A glutamate at the end of a helix, approached by several antibody loops at once, is the most distinctive residue of this site. The target is a DNA-binding transcriptional regulator of the ArsR family from the Rhizobium/Agrobacterium group, and the binder is an antibody Fv. All structures and binding outcomes here are computed, not measured.

Target sequence: MFDVANSASLLDAMSNPRRLEVLQILSEREVSVGELSAKIGLSQSALSQQLAKLRQKRLVNTRRDALTIYYSCDNPAVLRMLTALRDVYAPSAQLPRAS

Starting design: VH: QVQLQESGPGLVKPSQTLSLTCSFSGFSLSTDNIAVGWIRQPSGKGLEWLAHINSSSYEKYNPSLKSRLTISKDTSKNQVSLKITSVTAADTAVYFCARLLQFEGAFDSWGQGTLVTVSS VL: DIQMTQSTSSLSASVGDRVTITCRASQSIEGQLNWYQQKPGKAVKLLIYWADTLQSGVPSRFSGSGSGTDYTLTISSLQQEDFATYFCQQYRGFRATFGQGTKLEIK

Folding the sequences together gives this model.
């Protein structure tokens, strides 16, 4: 039996296409809000609303450097879900997988 | 099957720039969450990560060496290159390239390594 | 920055022994810990990722455990081919750091 409430909360956070793309980018490197806005194609105000949802669930980290705020994601549950999604859609002959 | 192979000069004189190339097959740097990185090992010592570059051309460097390192890729040739400027004897090591699975944070496939000796 | 310490640099053991190799992080890495095997003349091999997940093709006698700062790699019945150096590695902050390595010598 797995933790249904935490699983549902995680799935809710990840189910939005824009939040999923944000989490994928943030799992690869630290990114400023401005750069993330440009990459996702959202206004900074719309992006800030999506980032607030991720912060509320403690799925992202922040770091301030002068006037710039950087985001990243090293949450183990998010990373494991991203791996599962990659494995679902990846050609099996190209990448080794855990058995 | 995933394969990576390093190529380099073997011998480099102090103060010169060391250039290394990783050629790989069985995957592409056009795939999200995949990077190629460089790790080195001086004789009888441990492993030291140097840098990696991913499909979005994001570059990450070891902070202690950042001013001397440049990583780049040529996705169409399946190659990743590393340059280390102003080399000294301390840069003598076996240099490995490896595929980094960024969600796992793990280097799941490694080249055999190439020895670079810095000597006058 | 997160330092990885393998307090034992060398171990000697016999074929069939249960061997445990330890690794400690200077701060919590929440199970994001990988293990590698390095043999002379061969490519470095990933054994375990996320502390306890066995990489495809790795024999089941290898297992990993741990949480927080303390992690272990266990070989349940040592084989002749397990002579190698074993490294742990973490990746928090998108920067990899490795332990110093533990050389396993077979008597």
């Amino acid at each position: 039996m797995f933790d249904v409430a935490n699983s549902a909360s995680l799935l809710d956070a990840m189910s939005n296409p824009r939040r999923l793309e944000v989490l994928q980018i943030l799992s690869e490197r630290e990114v400023s809000v401005g750069e993330l806005s440009a990459k996702i194609g959202l206004s900074q105000s719309a992006l800030s609303q999506q980032l607030a949802k991720l912060r509320q669930k403690r799925l992202v980290n922040t770091r301030r450097d002068a006037l710039t705020i950087y985001y990243s994601c090293d949450n183990p549950a998010v990373l494991r879900m991203l791996t599962a999604l990659r494995d679902v859609y990846a050609p099996s002959a190209q990448l080794p997988r855990a058995s | 099957q995933v394969q990576l192979q390093e190529s380099g000069p073997g011998l480099v004189k102090p103060s010169q720039t060391l250039s290394l190339t990783c050629s790989f097959s069985g995957f592409s740097l056009s795939t999200d969450n995949i990077a190629v990185g460089w790790i080195r090992q001086p004789s009888g010592k441990g492993l030291e990560w140097l840098a990696h570059i991913n499909s979005s051309s994001y570059e990450k460097y070891n902070p202690s060496l950042k001013s001397r390192l440049t990583i780049s890729k040529d996705t169409s040739k399946n190659q990743v290159s590393l340059k280390i400027t102003s080399v000294t004897a301390a840069d003598t090591a076996v240099y490995f390239c490896a595929r980094l699975l960024q969600f796992e944070g793990a280097f799941d496939s490694w080249g055999q390594g190439t020895l670079v000796t810095v000597s006058s | 920055d997160i330092q990885m310490t393998q307090s034992t640099s060398s171990l000697s053991a016999s074929v069939g022994d249960r061997v445990t190799i330890t690794c400690r992080a200077s701060q919590s890495i929440e199970g994001q810990l990988n293990w590698y095997q390095q043999k002379p003349g061969k490519a470095v091999k990933l054994l375990i990722y996320w502390a306890d997940t066995l990489q495809s093709g790795v024999p089941s006698r290898f297992s990993g455990s741990g949480s927080g700062t303390d992690y272990t790699l266990t070989i349940s019945s040592l084989q002749q081919e397990d002579f190698a150096t074993y490294f742990c590695q973490q990746y928090r902050g998108f920067r990899a750091t490795f332990g110093q390595g533990t050389k396993l010598e077979i008597k």

Numbering runs sequentially along each chain, not by an antibody scheme. The glutamate is target Glu28, which starts out hydrogen bonded to VH Asn33, Asn54 and Gln102. Nearby, VH Phe103 and VL Trp50 rest against a target helix, while VH Glu104 and VL Arg92 form salt bridges with target Arg86 and Asp74, respectively.

## Trial 1: VH 58

VH p.Tyr58Gln ranks far worse than the starting design. In CDR-H2, Tyr58 lies against target Arg29, whereas the glutamine variant has no reliable placement on the target. An aromatic ring offers arginine a broad, electron-rich face, which a flexible amide probably cannot replace.

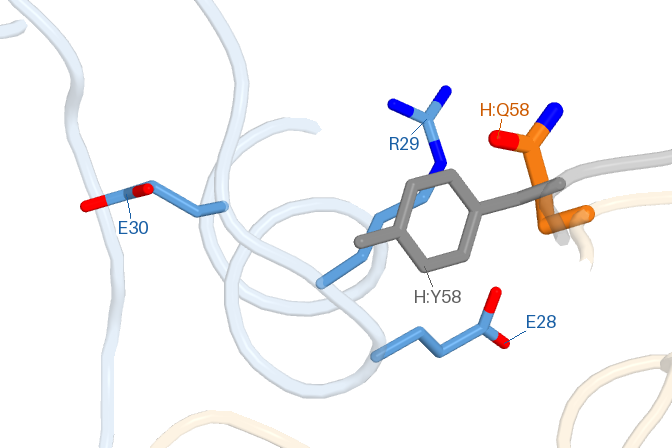
VH p.Tyr58Gln beside target Glu28, Arg29 and Glu30, with the old side chain gray, the new one orange and target residues blue. Each close-up shows one of several predicted models, with close polar atoms joined by dashes; the text goes by what most predictions agree on, which may be fewer bonds.

## Trial 2: VH 26 and 104

With VH p.Gly26Gln/p.Glu104Leu, predicted binding is essentially unchanged. Position 26 in CDR-H1 loses a glancing contact with target Gln94. In CDR-H3, the salt bridge to target Arg86 gives way to a leucine that only grazes target Thr83. VH Asp32 gains a backbone hydrogen bond to that arginine, which may compensate. The starting design stays.

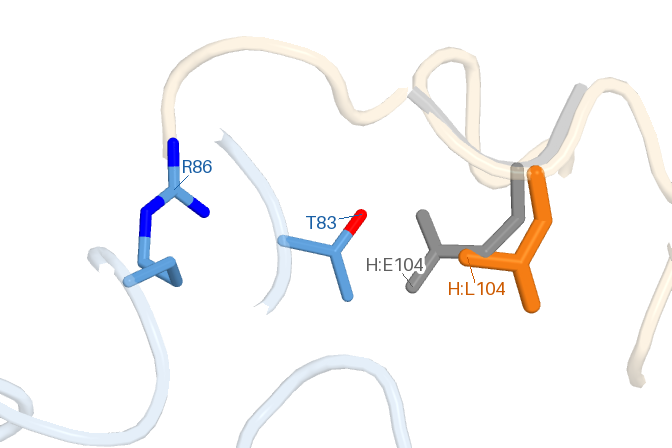
VH p.Glu104Leu with target Thr83 and Arg86.

## Trial 3: VH 58 and VL 49

Predicted affinity falls sharply with VH p.Tyr58Ile/VL p.Tyr49Phe. The ring that met target Arg29 is gone, and no dependable complex emerges. VL Tyr49 is a framework residue without a steady target contact, so the VH replacement is the likelier cause, though this trial cannot separate them.

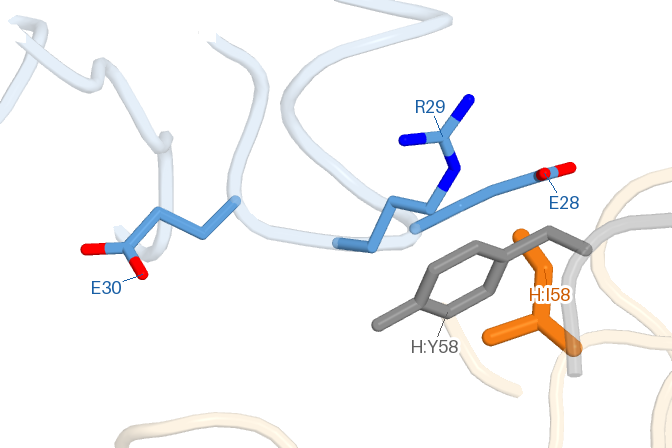
VH p.Tyr58Ile near target Glu28, Arg29 and Glu30.

## Trial 4: VH 58

VH p.Tyr58Glu is expected to be a much weaker binder. An acid beside target Arg29 could in principle form a salt bridge, yet the variant finds no convincing binding position. The tyrosine's shape and packing appear to matter more than an opposite charge.

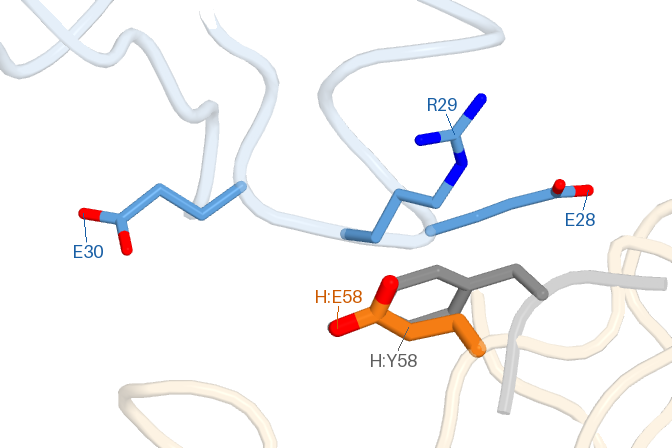
VH p.Tyr58Glu near target Glu28, Arg29 and Glu30.

## Trial 5: VH 32 and VL 94

VH p.Asp32Lys/VL p.Phe94Gln makes the modelled interaction far weaker. The lysine removes a negative charge close to target Glu28, but the glutamine removes a CDR-L3 ring that spans target Ser27, Glu28, Arg29 and Ser72. Losing that broad contact is a plausible cause, although the new pose is uncertain and the lysine may contribute.

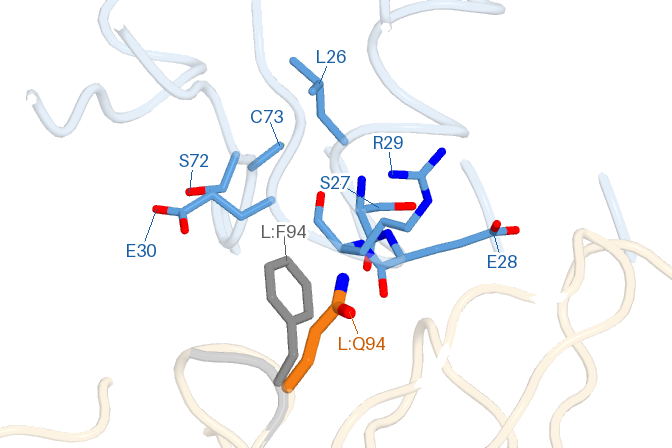
VL p.Phe94Gln laid onto the earlier design's pose, with target Leu26 through Glu30, Ser72 and Cys73.

## Trial 6: VH 26

VH p.Gly26Leu ranks about level with the starting design and is not kept. Glycine only brushes target Gln94, and leucine makes no lasting contact, so the added hydrophobic surface seems to have no partner.

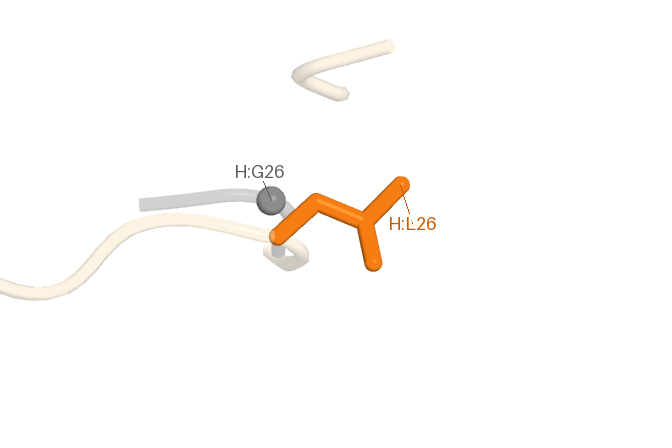
VH p.Gly26Leu, with no target residue close enough to draw.

## Trial 7: VH 33

With VH p.Asn33Phe, predicted affinity rises, making this the best design so far. The asparagine's backbone hydrogen bond to target Glu28 gives way to a ring resting against target Gln24 and Glu28. VH Asp32 no longer sits close to the like charge of Glu28, while VH Phe103 loses contact with target Thr83. Added packing and eased repulsion could both explain the gain.

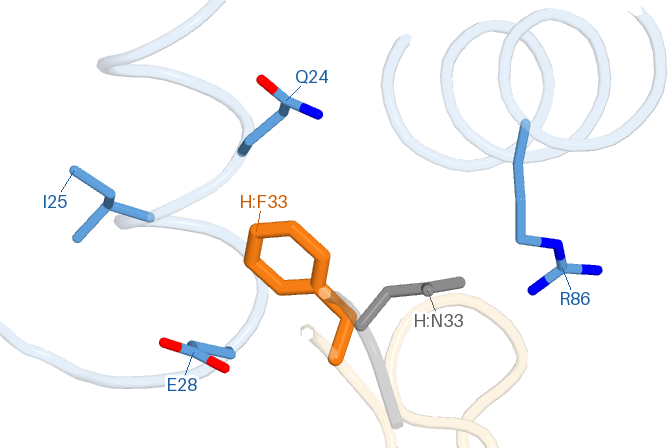
VH p.Asn33Phe among target Gln24, Ile25, Glu28 and Arg86.

## Trial 8: VH 58 and VL 49

VH p.Tyr58Arg/VL p.Tyr49Phe ranks far below the best design so far, and its complex cannot be modelled with confidence. A positive side chain replaces the ring beside target Arg29, so repulsion may compound the lost packing. The framework replacement's share is again unknown.

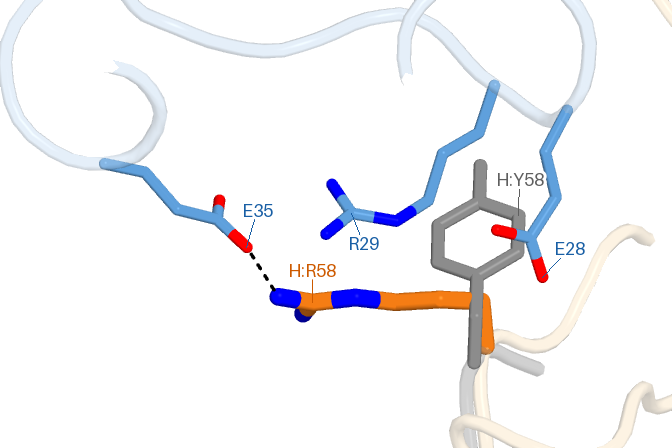
VH p.Tyr58Arg with target Glu28, Arg29 and Glu35.

## Trial 9: VL 96

After VL p.Ala96Val, predicted binding is greatly reduced. This CDR-L3 alanine has no consistent target contact and the variant has no trustworthy pose, so contacts do not explain the result. A branched side chain might crowd the neighbouring loops.

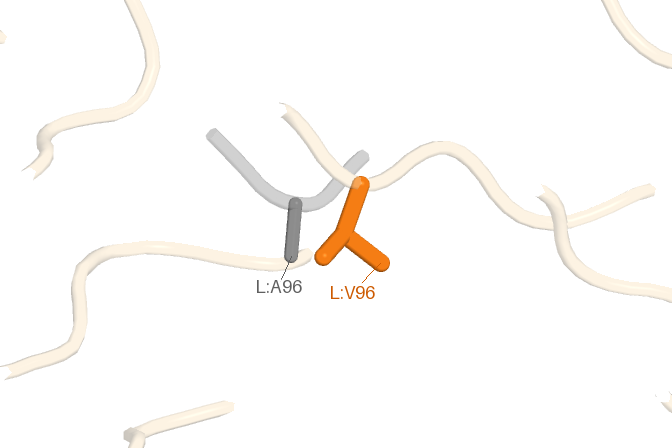
VL p.Ala96Val, with no target residue within drawing range.

## Trial 10: VH 34 and 103

VH p.Ile34Met/p.Phe103Leu ranks better and is carried forward alongside VH Phe33. In CDR-H3, Phe103 lies against target Ser27 and Leu82, whereas leucine meets Leu82 and Thr83, perhaps fitting that helix more neatly. VH Asp32 also gains a hydrogen bond to target Gln24. Neither residue at VH 34 holds a target contact, but methionine could act by reshaping CDR-H1, so the credit belongs to the pair.

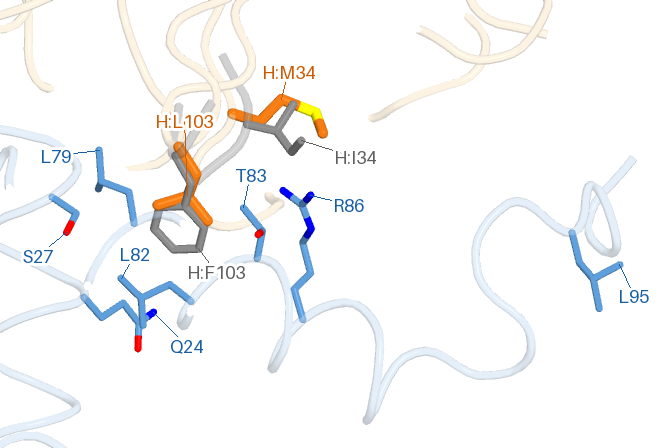
VH p.Ile34Met/p.Phe103Leu with target residues including Gln24, Ser27, Leu82 and Thr83.

## Trial 11: VL 93

With VL p.Gly93Lys, the modelled interaction gets weaker. Like the glycine, lysine only skims target Asp74, forming no salt bridge, and the hydrogen bond from VH Asp32 to target Gln24 disappears. Glycine may allow a CDR-L3 shape that lysine disturbs.

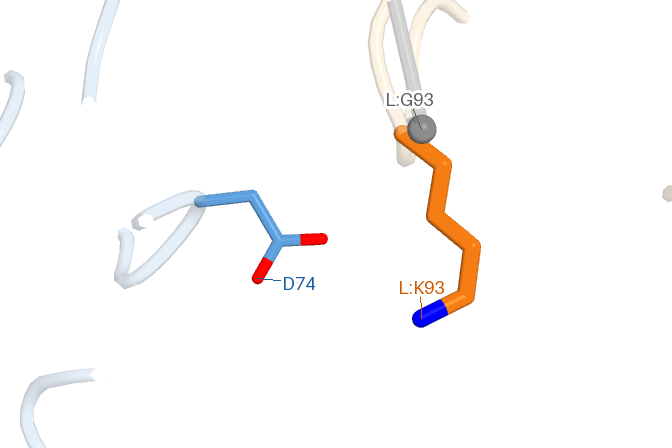
VL p.Gly93Lys beside target Asp74.

## Trial 12: VH 58 and VL 50

VH p.Tyr58Asp/VL p.Trp50Glu is expected to be a far weaker binder. Two aromatic contacts go together: tyrosine against target Arg29, and the CDR-L2 tryptophan against target Arg80 and Thr83. No credible pose remains, suggesting that these acids cannot make up for the rings, even with arginines nearby.

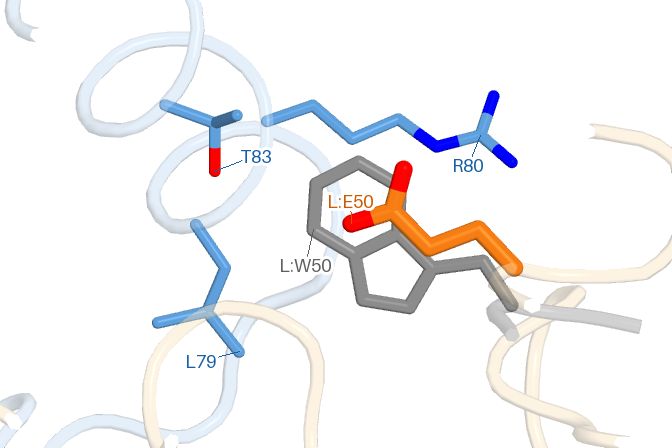
VL p.Trp50Glu with target Leu79, Arg80 and Thr83.

## Trial 13: VL 30 and 50

For VL p.Glu30Met/p.Trp50Tyr, predicted affinity falls. Methionine in CDR-L1 touches target Pro76, as the glutamate does. Tyrosine stays against target Arg80 but hydrogen bonds to Thr83 instead of covering it.

The pose also shifts. VH Phe33 gains contact with target Ser27, and VH Asn54 gains packing and a hydrogen bond with target Glu28. In exchange, VH Asp32 loses its bond to target Gln24, and VH Gln102 and Leu103 lose packing against target Glu28 and Thr83, respectively. The smaller ring may seat the Fv less well, though neither replacement is tested alone.

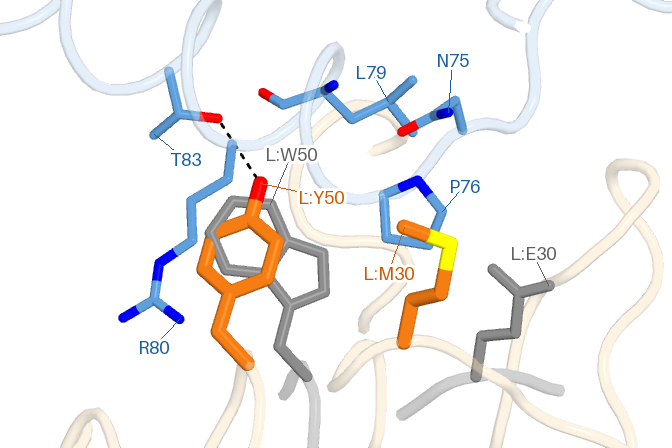
VL p.Glu30Met/p.Trp50Tyr with target residues including Pro76, Arg80 and Thr83.

## Trial 14: VH 33 and VL 50

VH p.Phe33Leu/VL p.Trp50Asp ranks far worse. In the best design so far, Phe33 rests against target Gln24 and Glu28 and makes a backbone hydrogen bond to the latter, while Trp50 covers target Arg80 and Thr83. The variant cannot be placed reliably. Shrinking tryptophan to a short acid is the more drastic change, but either could contribute.

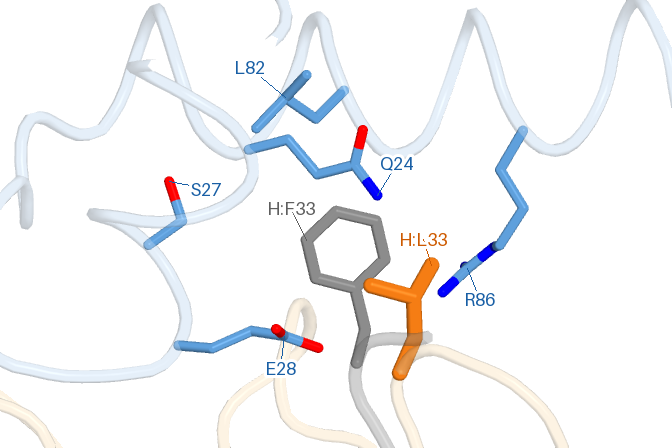
VH p.Phe33Leu laid onto the earlier design's pose, with target residues including Gln24, Ser27 and Glu28.

## Trial 15: VH 32 and 33

With VH p.Asp32Ser/p.Phe33Asn, predicted binding is improved, and both replacements are kept. Going into this trial, Asp32 hydrogen bonds to target Gln24 but again lies near the negative charge of target Glu28. Neutral serine only grazes both. The restored Asn33 hydrogen bonds to target Gln24 and Ser27 while retaining the packing and backbone hydrogen bond with Glu28. Since phenylalanine outranks asparagine in trial 7, the preference here may depend on the neighbours, or removing the acid may supply the gain.

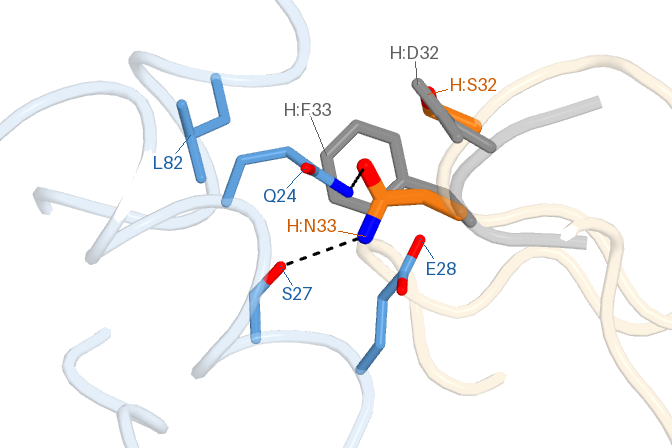
VH p.Asp32Ser/p.Phe33Asn with target Gln24, Ser27, Glu28 and Leu82.

## The final design and what the target wants

The overall best comes from trial 15. It differs from the start by VH p.Asp32Ser/p.Ile34Met/p.Phe103Leu, ranks far better than it, and has a confidently predicted interface.

Final design: VH: QVQLQESGPGLVKPSQTLSLTCSFSGFSLSTSNMAVGWIRQPSGKGLEWLAHINSSSYEKYNPSLKSRLTISKDTSKNQVSLKITSVTAADTAVYFCARLLQLEGAFDSWGQGTLVTVSS VL: DIQMTQSTSSLSASVGDRVTITCRASQSIEGQLNWYQQKPGKAVKLLIYWADTLQSGVPSRFSGSGSGTDYTLTISSLQQEDFATYFCQQYRGFRATFGQGTKLEIK

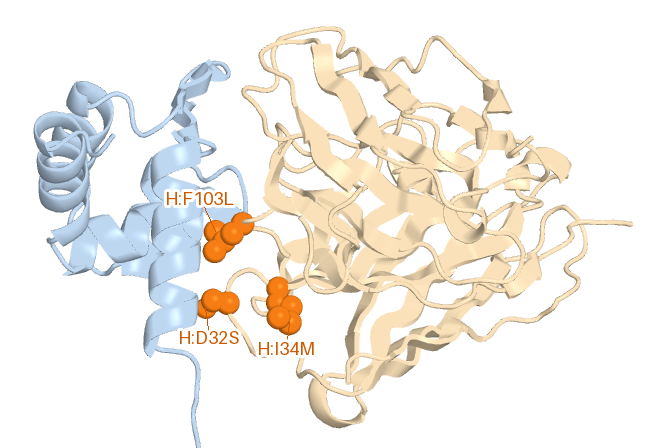
The whole final complex, with the target pale blue, the binder pale orange and side chains that differ from the start as orange spheres.

The predictions favor aromatic rings against the target's arginines: VH Tyr58 on Arg29 and VL Trp50 on Arg80 and neighbouring Thr83. They also favor VL Phe94 across target Ser27 through Arg29 and Ser72. The evidence is firmest for Tyr58, the only one of these replaced alone.

Around target Glu28, they favor neutral polar side chains: serine at VH 32, with VH Asn33, Asn54 and Gln102 supplying hydrogen bonds. Against target Leu82 and Thr83, they favor VH Leu103, tested together with VH Met34. VL Gln32 and Arg92 hold target Asp74 but are never varied, and the salt bridge from VH Glu104 to target Arg86 may be dispensable.

Designs rank better when they avoid trading those three rings for charged or smaller side chains, keep VL Gly93 and Ala96 small, and, more tentatively, have no acid beside target Glu28.